# Mutating a minibinder against a Streptomyces hemerythrin-like protein

The target is a hemerythrin-like domain-containing protein from Streptomyces, possibly a single domain of it.

Target sequence: MSPEDEATAHLLVTAAFHDAAARADEQGDPSIGDFSRAVLRQFEEHQHLEGALYAVVMRYAQEHASPEDVAALRRWMGEVTGS

Starting binder: PSKKELIKEAKKILKDLKKLAKYFKKEKKKAKKAGDEDELFNVNMEIKEVTKLIKKLEDFLKKHDGDISDDEEEELVYLNNNSKLFLDMLAPPN

This is the structural model for those sequences.
């Protein structure tokens, strides 16, 4: 696993769920805002996301990150999900 | 939320996930037509994951037709929140 790909992926995971929490807070949905923040804490501690949440990160990256960073994330996801 | 409210929420989430699955299938056809390989990768993953969420909720609701234990309640809270976050981030804007 490339340390650079892993660092890029971690930044994108962090950005995606910070964005999710901010959107939930703006919409007045504290349960989803709190859950999004809990997802990040669990990811930081255990390096794990539910499969559905990997799809969320991929969509976020496609919309907000450079093609190089998207490719790095895709490589990293292939390694952590075994695909 | 009460155990009954969690079950009711799960049923609503399930309906919303099924609508989202139909949307993803339409988006897959668009991506194929456009030759957009990045979008096709994303939407194939989205279809796979929404299908898993639907199955998990359907299996839970079948198995627990009404009353659930405290451990099952905790499981459903997590599944509902995970599914709601997925919906919030991936459903098309209204």
């Amino acid at each position: 696993m490339s340390p650079e790909d892993e660092a890029t992926a971690h930044l994108l995971v962090t950005a995606a769920f910070h964005d999710a929490a901010a959107r939930a807070d703006e919409q007045g949905d504290p349960s989803i805002g709190d859950f999004s923040r809990a997802v990040l804490r669990q990811f930081e501690e255990h390096q794990h996301l539910e499969g559905a949440l990997y799809a969320v990160v991929m969509r976020y990256a496609q919309e907000h990150a450079s093609p190089e960073d998207v490719a790095a994330l895709r490589r990293w996801m292939g390694e952590v999900t075994g695909s | 939320p009460s155990k009954k409210e969690l079950i009711k929420e799960a049923k609503k989430i399930l309906k919303d996930l099924k609508k989202l699955a139909k949307y993803f299938k339409k988006e897959k056809k668009k991506a194929k037509k456009a030759g957009d390989e990045d979008e096709l990768f994303n939407v194939n993953m989205e279809i796979k994951e929404v299908t898993k969420l639907i199955k998990k909720l359907e299996d839970f609701l079948k198995k627990h037709d009404g009353d659930i234990s405290d451990d099952e309640e905790e499981e459903l809270v997590y599944l509902n929140n995970n599914s709601k976050l997925f919906l919030d981030m991936l459903a098309p804007p209204n």

All structures and binding effects described here are inferred by computation, not observed in experiments.

## Acidic residues facing the target's arginines

The first mutant of the binder is Asp38→His + Glu39→Gln. Predicted verdict: neutral, so the starting design remains the incumbent, the best design so far. Both positions, in binder helix 2, give up salt bridges. His38 merely rests against target Arg74, and Gln39 drifts from target Arg59 without finding a lasting partner. These charge pairs seem dispensable, as solvent-exposed ones often are.

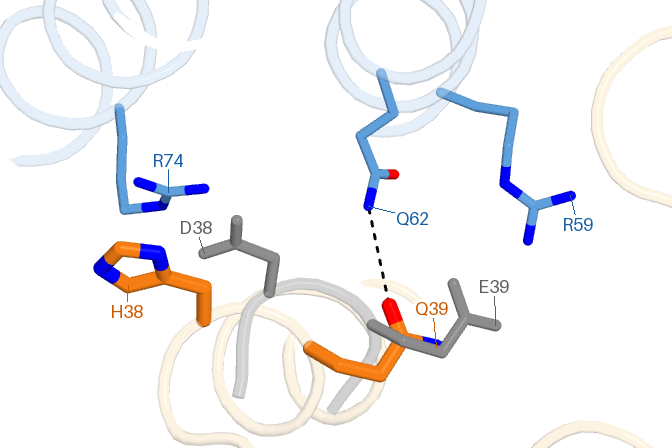
Asp38→His + Glu39→Gln near target Arg59, Gln62 and Arg74, with old side chains in gray, new ones in orange and target residues in blue. Throughout, dashed lines are the polar contacts of just the one model drawn; the text goes by what most predictions agree on, which may be fewer bonds.

The Asp88→Glu variant is predicted to engage the target about as strongly as the incumbent does, and is set aside. In binder helix 3, Asp88 makes a backbone hydrogen bond with target Arg23 but sits near the like charge of target Asp29. The longer glutamate leaves both and hydrogen-bonds to target Gln27, apparently an even trade.

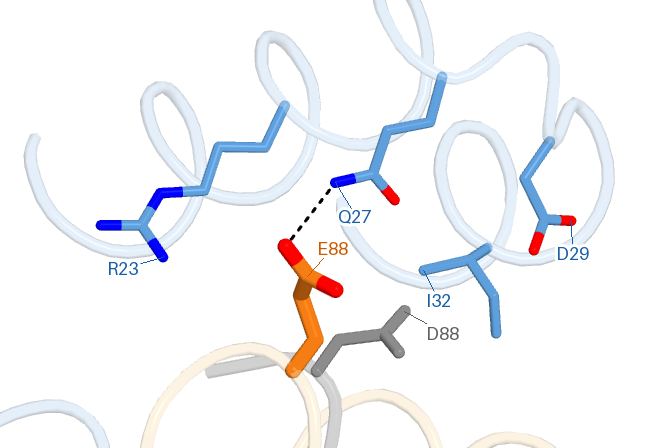
Asp88→Glu with target Arg23, Gln27, Asp29 and Ile32.

## The middle of helix 2 and its neighbors

What Glu49→Arg does to predicted binding is weaken it sharply. Binder Glu49 lies over target Gly51 and Ala52, whose small size leaves the main chain accessible, and hydrogen-bonds to the Ala52 backbone. Arginine covers the same residues but bonds to the Gly51 backbone instead. The site may need a hydrogen-bond acceptor, a role that carboxylate fills and guanidinium cannot.

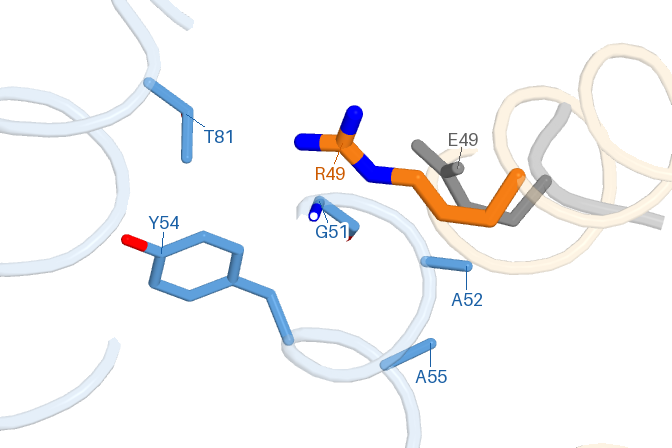
Glu49→Arg with target Gly51, Ala52, Tyr54 and Ala55.

Glu46→Met is expected to make the binder much looser than the incumbent. The salt bridge from binder Glu46 to target Arg59 disappears, and methionine only grazes target Ala55, Arg59 and Gln62. Binder Glu39 also loses its bridge to Arg59. The likely problem is that a firm polar contact goes and little replaces it.

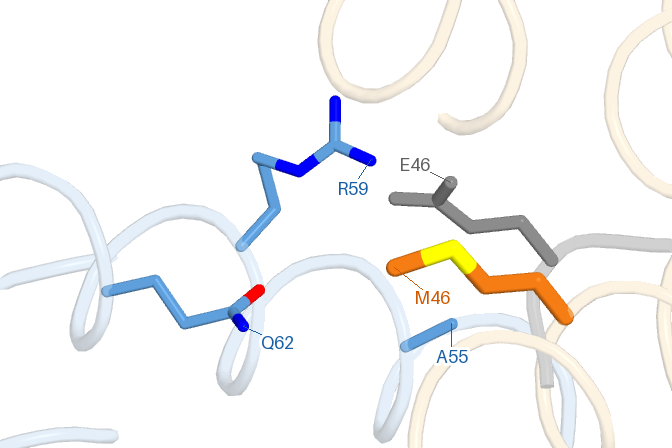
Glu46→Met with target Ala55, Arg59 and Gln62.

Next is Phe41→Gln + Glu49→Phe. Computed verdict: a loss. Binder Gln41 hydrogen-bonds to target Arg74 but gives up the phenyl ring's contact with target Met58, and binder Asp38 loses its salt bridge. Phe49 still covers target Gly51 and Ala52, but its ring cannot make the backbone hydrogen bond. Either mutation could be responsible.

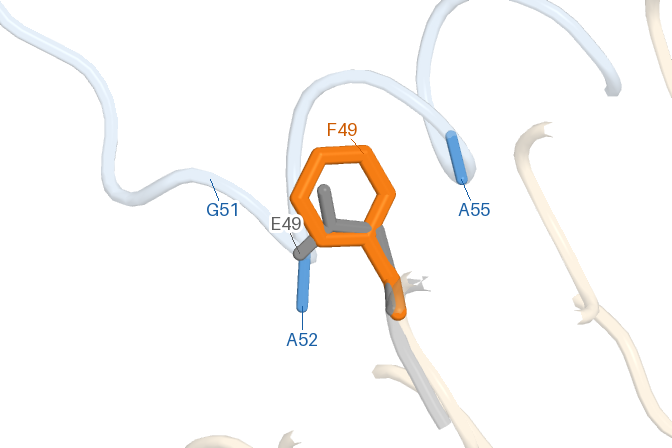
Glu49→Phe with target Gly51, Ala52 and Ala55.

The Glu49→Trp + Asn82→Phe variant engages the target far less strongly than the incumbent in the prediction. Binder Trp49 also lacks the bond to target Ala52. In helix 3, binder Phe82 reaches beyond target Phe35 to Glu50, Ala52 and Leu53, while binder Leu53, Tyr78 and Leu85 each lose contacts. The big rings may crowd their neighbors, though their effects cannot be separated.

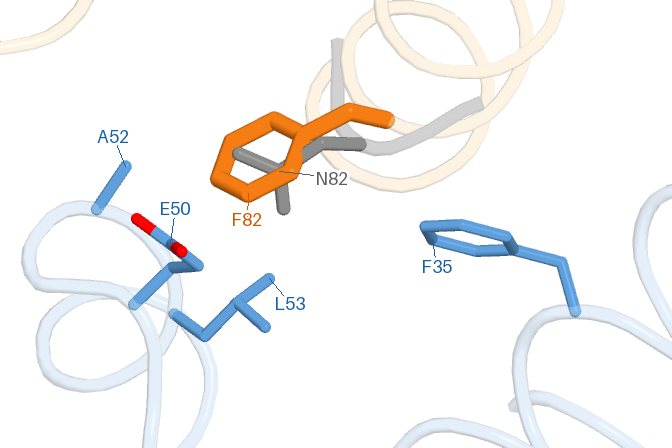
Asn82→Phe with target Phe35, Glu50, Ala52 and Leu53.

## Around target Phe35 and Ala52

What Lys56→Arg + Asn81→Gln does to modelled binding is strengthen it, and this mutant becomes the incumbent. In binder helix 2, Lys56 hardly reaches target Glu50, whereas arginine, with its longer reach and broad charged tip, forms a salt bridge. In helix 3, Gln81 lies against target Phe35 as asparagine did. The bridge is a plausible source of the gain, but neither mutation is tested alone.

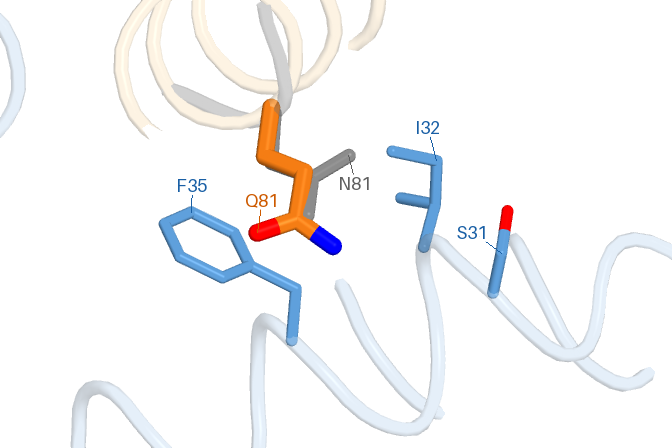
Asn81→Gln with target Ser31, Ile32 and Phe35.

Leu85→Ile + Phe86→Leu makes the binder far looser than the incumbent, by prediction. Binder Leu85 nestles among target Phe17, Phe35 and Leu53, and binder Phe86 covers target Ala52. The mutant cannot be placed reliably on the target, so there are no new contacts to read. Both replacements are hydrophobic, which suggests that shape or size matters here as well.

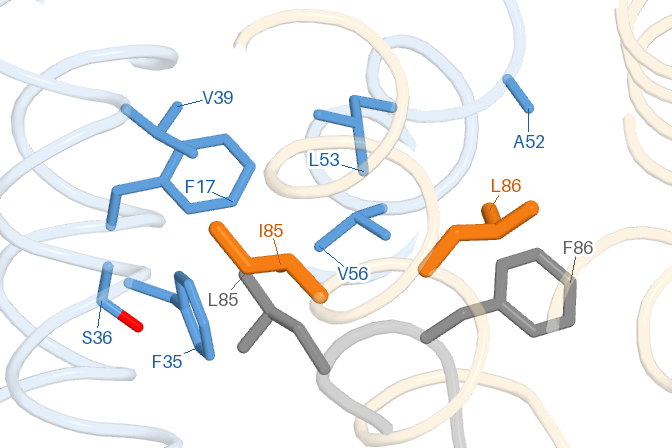
Leu85→Ile + Phe86→Leu with target Phe17, Phe35, Ala52 and Leu53.

Now take Phe41→Tyr + Leu85→Ala. Predicted verdict: a large loss. Again no trustworthy bound arrangement emerges. Alanine at binder position 85 would leave the hydrophobic hollow mostly empty, while tyrosine at 41 adds a hydroxyl to the ring beside target Met58 and Arg74. The cavity is the more natural suspect, but this pair cannot establish that.

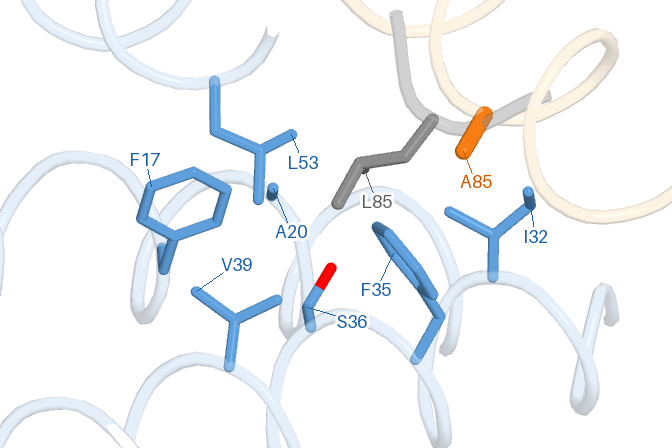
Leu85→Ala with target Phe17, Ile32, Phe35 and Leu53.

The Glu49→Ile variant is computed to engage the target much less strongly than the incumbent does. Its position on the target is too uncertain to assign contacts. Isoleucine cannot hydrogen-bond through its side chain, and every replacement of binder Glu49 so far has accompanied a predicted loss. The bond to the target's Ala52 backbone is probably an anchor.

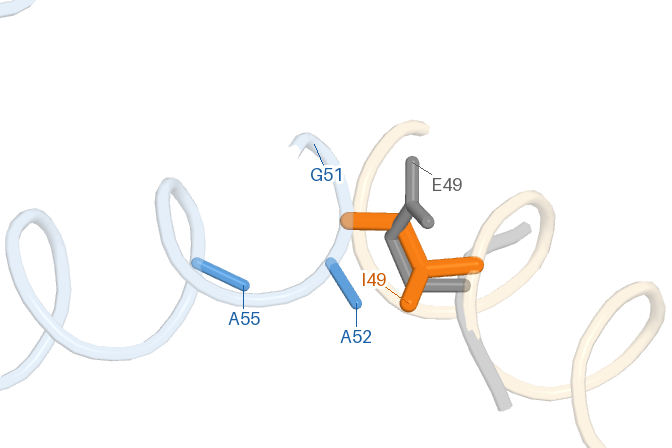
Glu49→Ile with target Gly51, Ala52 and Ala55.

## The flanks of the two helices

What Asn42→Val does to predicted binding is strengthen it, giving a new incumbent. In binder helix 2, Asn42 only skims the surface. Valine settles against target Met58, Arg59 and Gln62, and binder Met45 and Glu49 gain contacts with target Tyr54 and Ala55, respectively. Arginine and glutamine have nonpolar stems, so together with methionine they probably offer a good seat for a small hydrophobic group.

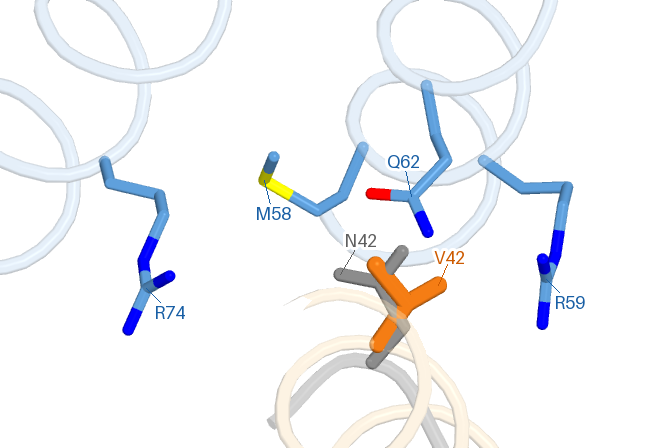
Asn42→Val with target Met58, Arg59, Gln62 and Arg74.

Asn82→Leu + Asp88→Leu is expected to make the binder tighter, and this mutant takes over as incumbent. Binder Leu82 extends from target Phe35 to Glu50 and Leu53, without the neighboring losses seen in the Phe82 mutant. Binder Leu88 gives up the backbone hydrogen bond but removes the charge near target Asp29 and lies across target Ala20, Arg23 and Ala24. Binder Gln81 and Leu85 also pick up target Ile32. Broader nonpolar burial along helix 3 likely explains the pair's gain.

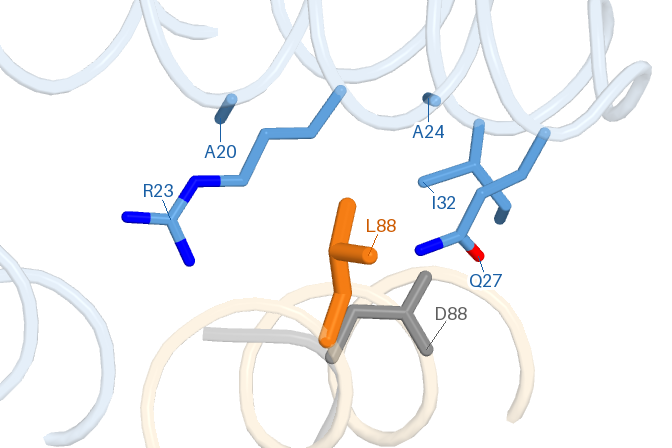
Asp88→Leu with target Ala20, Arg23, Ala24 and Gln27.

The next mutant is Glu46→Ala + Tyr78→Leu. Modelled verdict: a loss. Binder Ala46 is too short to do more than brush target Ala55, and the salt bridge to target Arg59 is gone. In helix 3, binder Tyr78 lies against target Phe35 and Glu50 and hydrogen-bonds to the latter, whereas leucine scarcely meets Phe35. Both mutations strip away contacts, so the cost cannot be assigned to one.

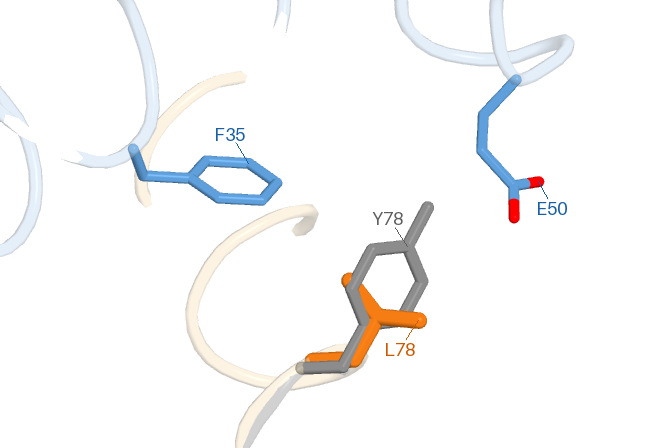
Tyr78→Leu with target Phe35 and Glu50.

## Between rim and core

The Gln81→Leu variant is predicted to engage the target about as strongly as the incumbent, which stays. Binder Leu81 keeps target Phe35 and exchanges target Ile32 for Ser31, while binder Lys84 loses a salt bridge it makes to target Asp29 in the incumbent. Extra hydrophobicity here seems to rearrange contacts without net benefit.

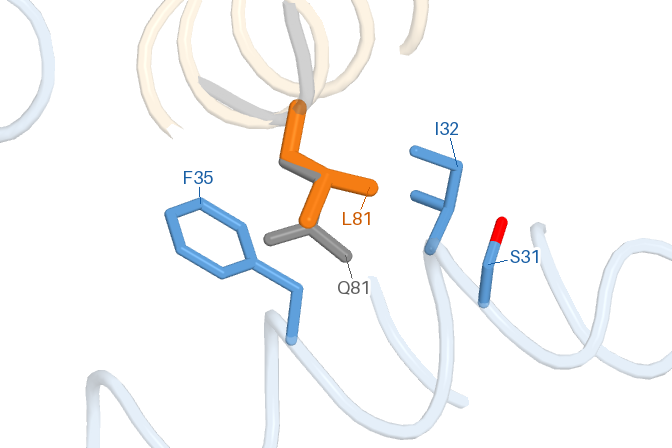
Gln81→Leu with target Ser31, Ile32 and Phe35.

What Glu46→Tyr does to computed binding is leave it essentially as is, so it is not adopted. Binder positions 46 and 39 both lose their salt bridges to target Arg59. However, the ring spreads over target Ala55, Met58, Arg59 and Gln62, and Tyr46 hydrogen-bonds to Gln62 and the Arg59 backbone. Unlike methionine or alanine, tyrosine appears to repay what is lost, so this position may need firm contact more than a negative charge.

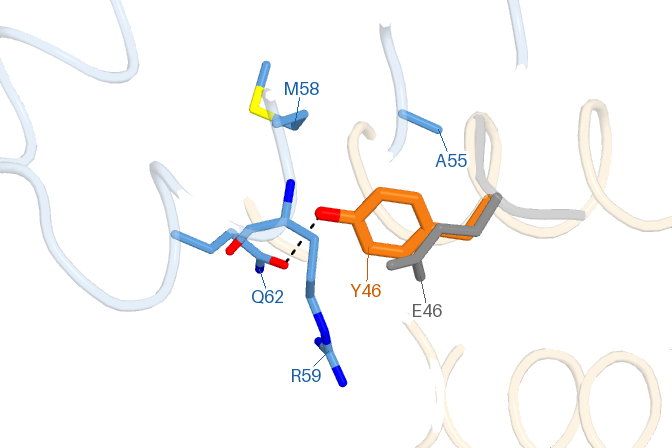
Glu46→Tyr with target Ala55, Met58, Arg59 and Gln62.

Glu39→Asp + Lys84→Arg likely makes the binder neither tighter nor looser in the model, and the incumbent stands. Both mutations conserve charge. Binder Asp39 still pairs with target Arg59, and binder Arg84 keeps the salt bridge to target Asp29 and the contact with target Ile32. Its added hydrogen bond to target Ser31 brings no evident gain.

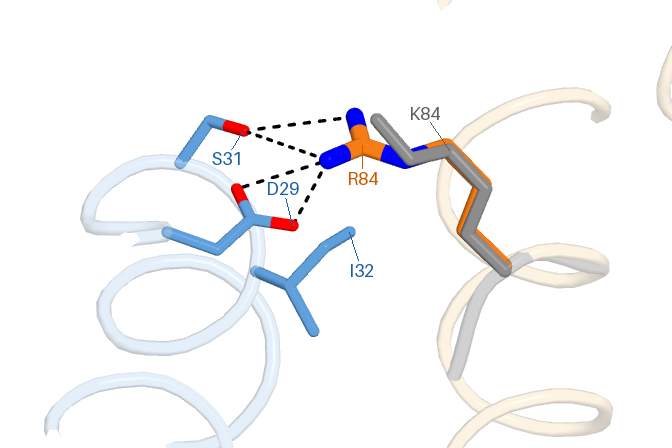
Lys84→Arg with target Asp29, Ser31 and Ile32.

Then comes Phe41→Asp + Leu85→Ile. Predicted verdict: neutral, with no change of incumbent. Binder Asp41 leaves target Met58 and takes over the salt bridge to target Arg74 from binder Asp38. Binder Ile85 keeps target Phe17 and Phe35, trading target Ile32 and Leu53 for Ser36. Isoleucine can therefore be accommodated here. The earlier large loss with Ile85 may reflect its partner, Phe86→Leu, or an incumbent that still lacked Val42, Leu82 and Leu88.

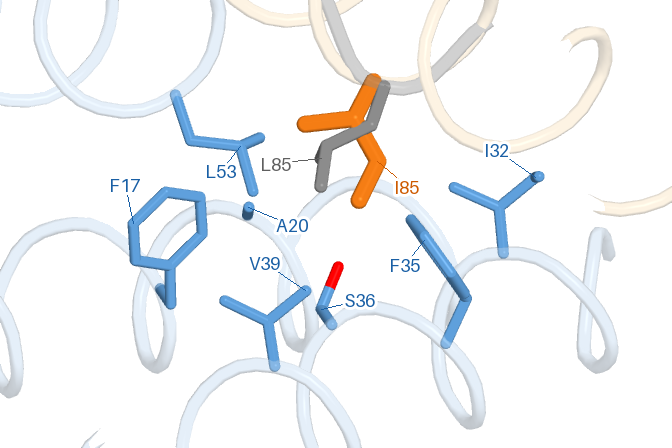
Leu85→Ile with target Phe17, Ile32, Phe35, Ser36 and Leu53.

The Leu85→Glu + Leu88→Lys variant is expected to engage the target less strongly than the incumbent does. Binder Glu85 hydrogen-bonds to target Ser36 but puts a charge beside target Phe17 and Phe35. Binder Lys88 leaves the target's Ala20 and Ala24 patch to bond with target Gln27 and Asp29, and binder Lys84 loses its bridge to Asp29. The new polar contacts apparently fail to repay the lost hydrophobic burial.

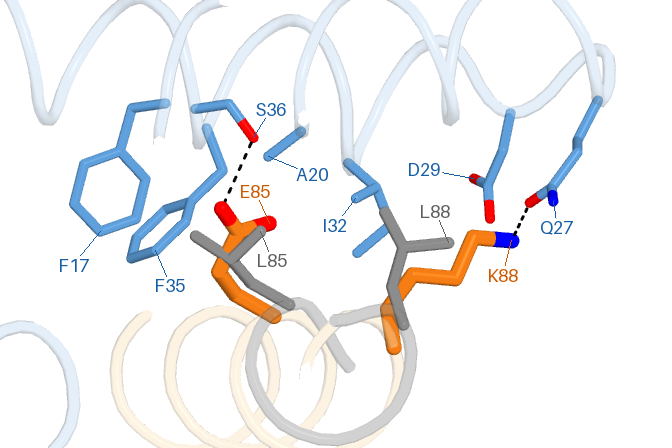
Leu85→Glu + Leu88→Lys with target Phe17, Ala20, Gln27, Asp29, Phe35 and Ser36.

## What this target wants from a binder

The best design overall carries Asn42→Val + Lys56→Arg + Asn81→Gln + Asn82→Leu + Asp88→Leu. It is predicted to bind far better than the starting design, and its interface is modelled with confidence.

Final binder: PSKKELIKEAKKILKDLKKLAKYFKKEKKKAKKAGDEDELFVVNMEIKEVTKLIKRLEDFLKKHDGDISDDEEEELVYLNQLSKLFLLMLAPPN

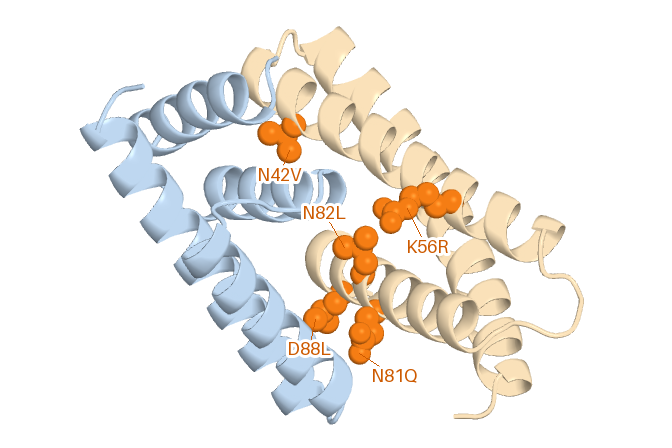
The final complex, with the target in pale blue, the binder in pale orange and side chains that differ from the start as orange spheres.

On binder helix 2, the predictions favor Glu49 for its hydrogen bond to the target's Ala52 backbone, and a small hydrophobic residue such as Val42 against target Met58 and Arg59. Position 46 needs to engage target Arg59 firmly, as glutamate or tyrosine does. Arg56, introduced together with Gln81, supplies a salt bridge to target Glu50.

On binder helix 3, they favor a continuous nonpolar face: Leu82 and leucine or isoleucine at 85 around target Phe35, and Leu88 over target Ala20 and Ala24. Tyr78 and Phe86 are worth keeping, although the evidence for these helix 3 preferences comes from paired mutations. Binder positions 38, 39, 41, 81 and 84 tolerate at least some substitutions, with no predicted gain over the final residues.

The predictions argue against replacing binder Glu49, leaving position 46 with only glancing contact, shrinking Leu85 to alanine, or trading the leucines at 85 and 88 for charged residues.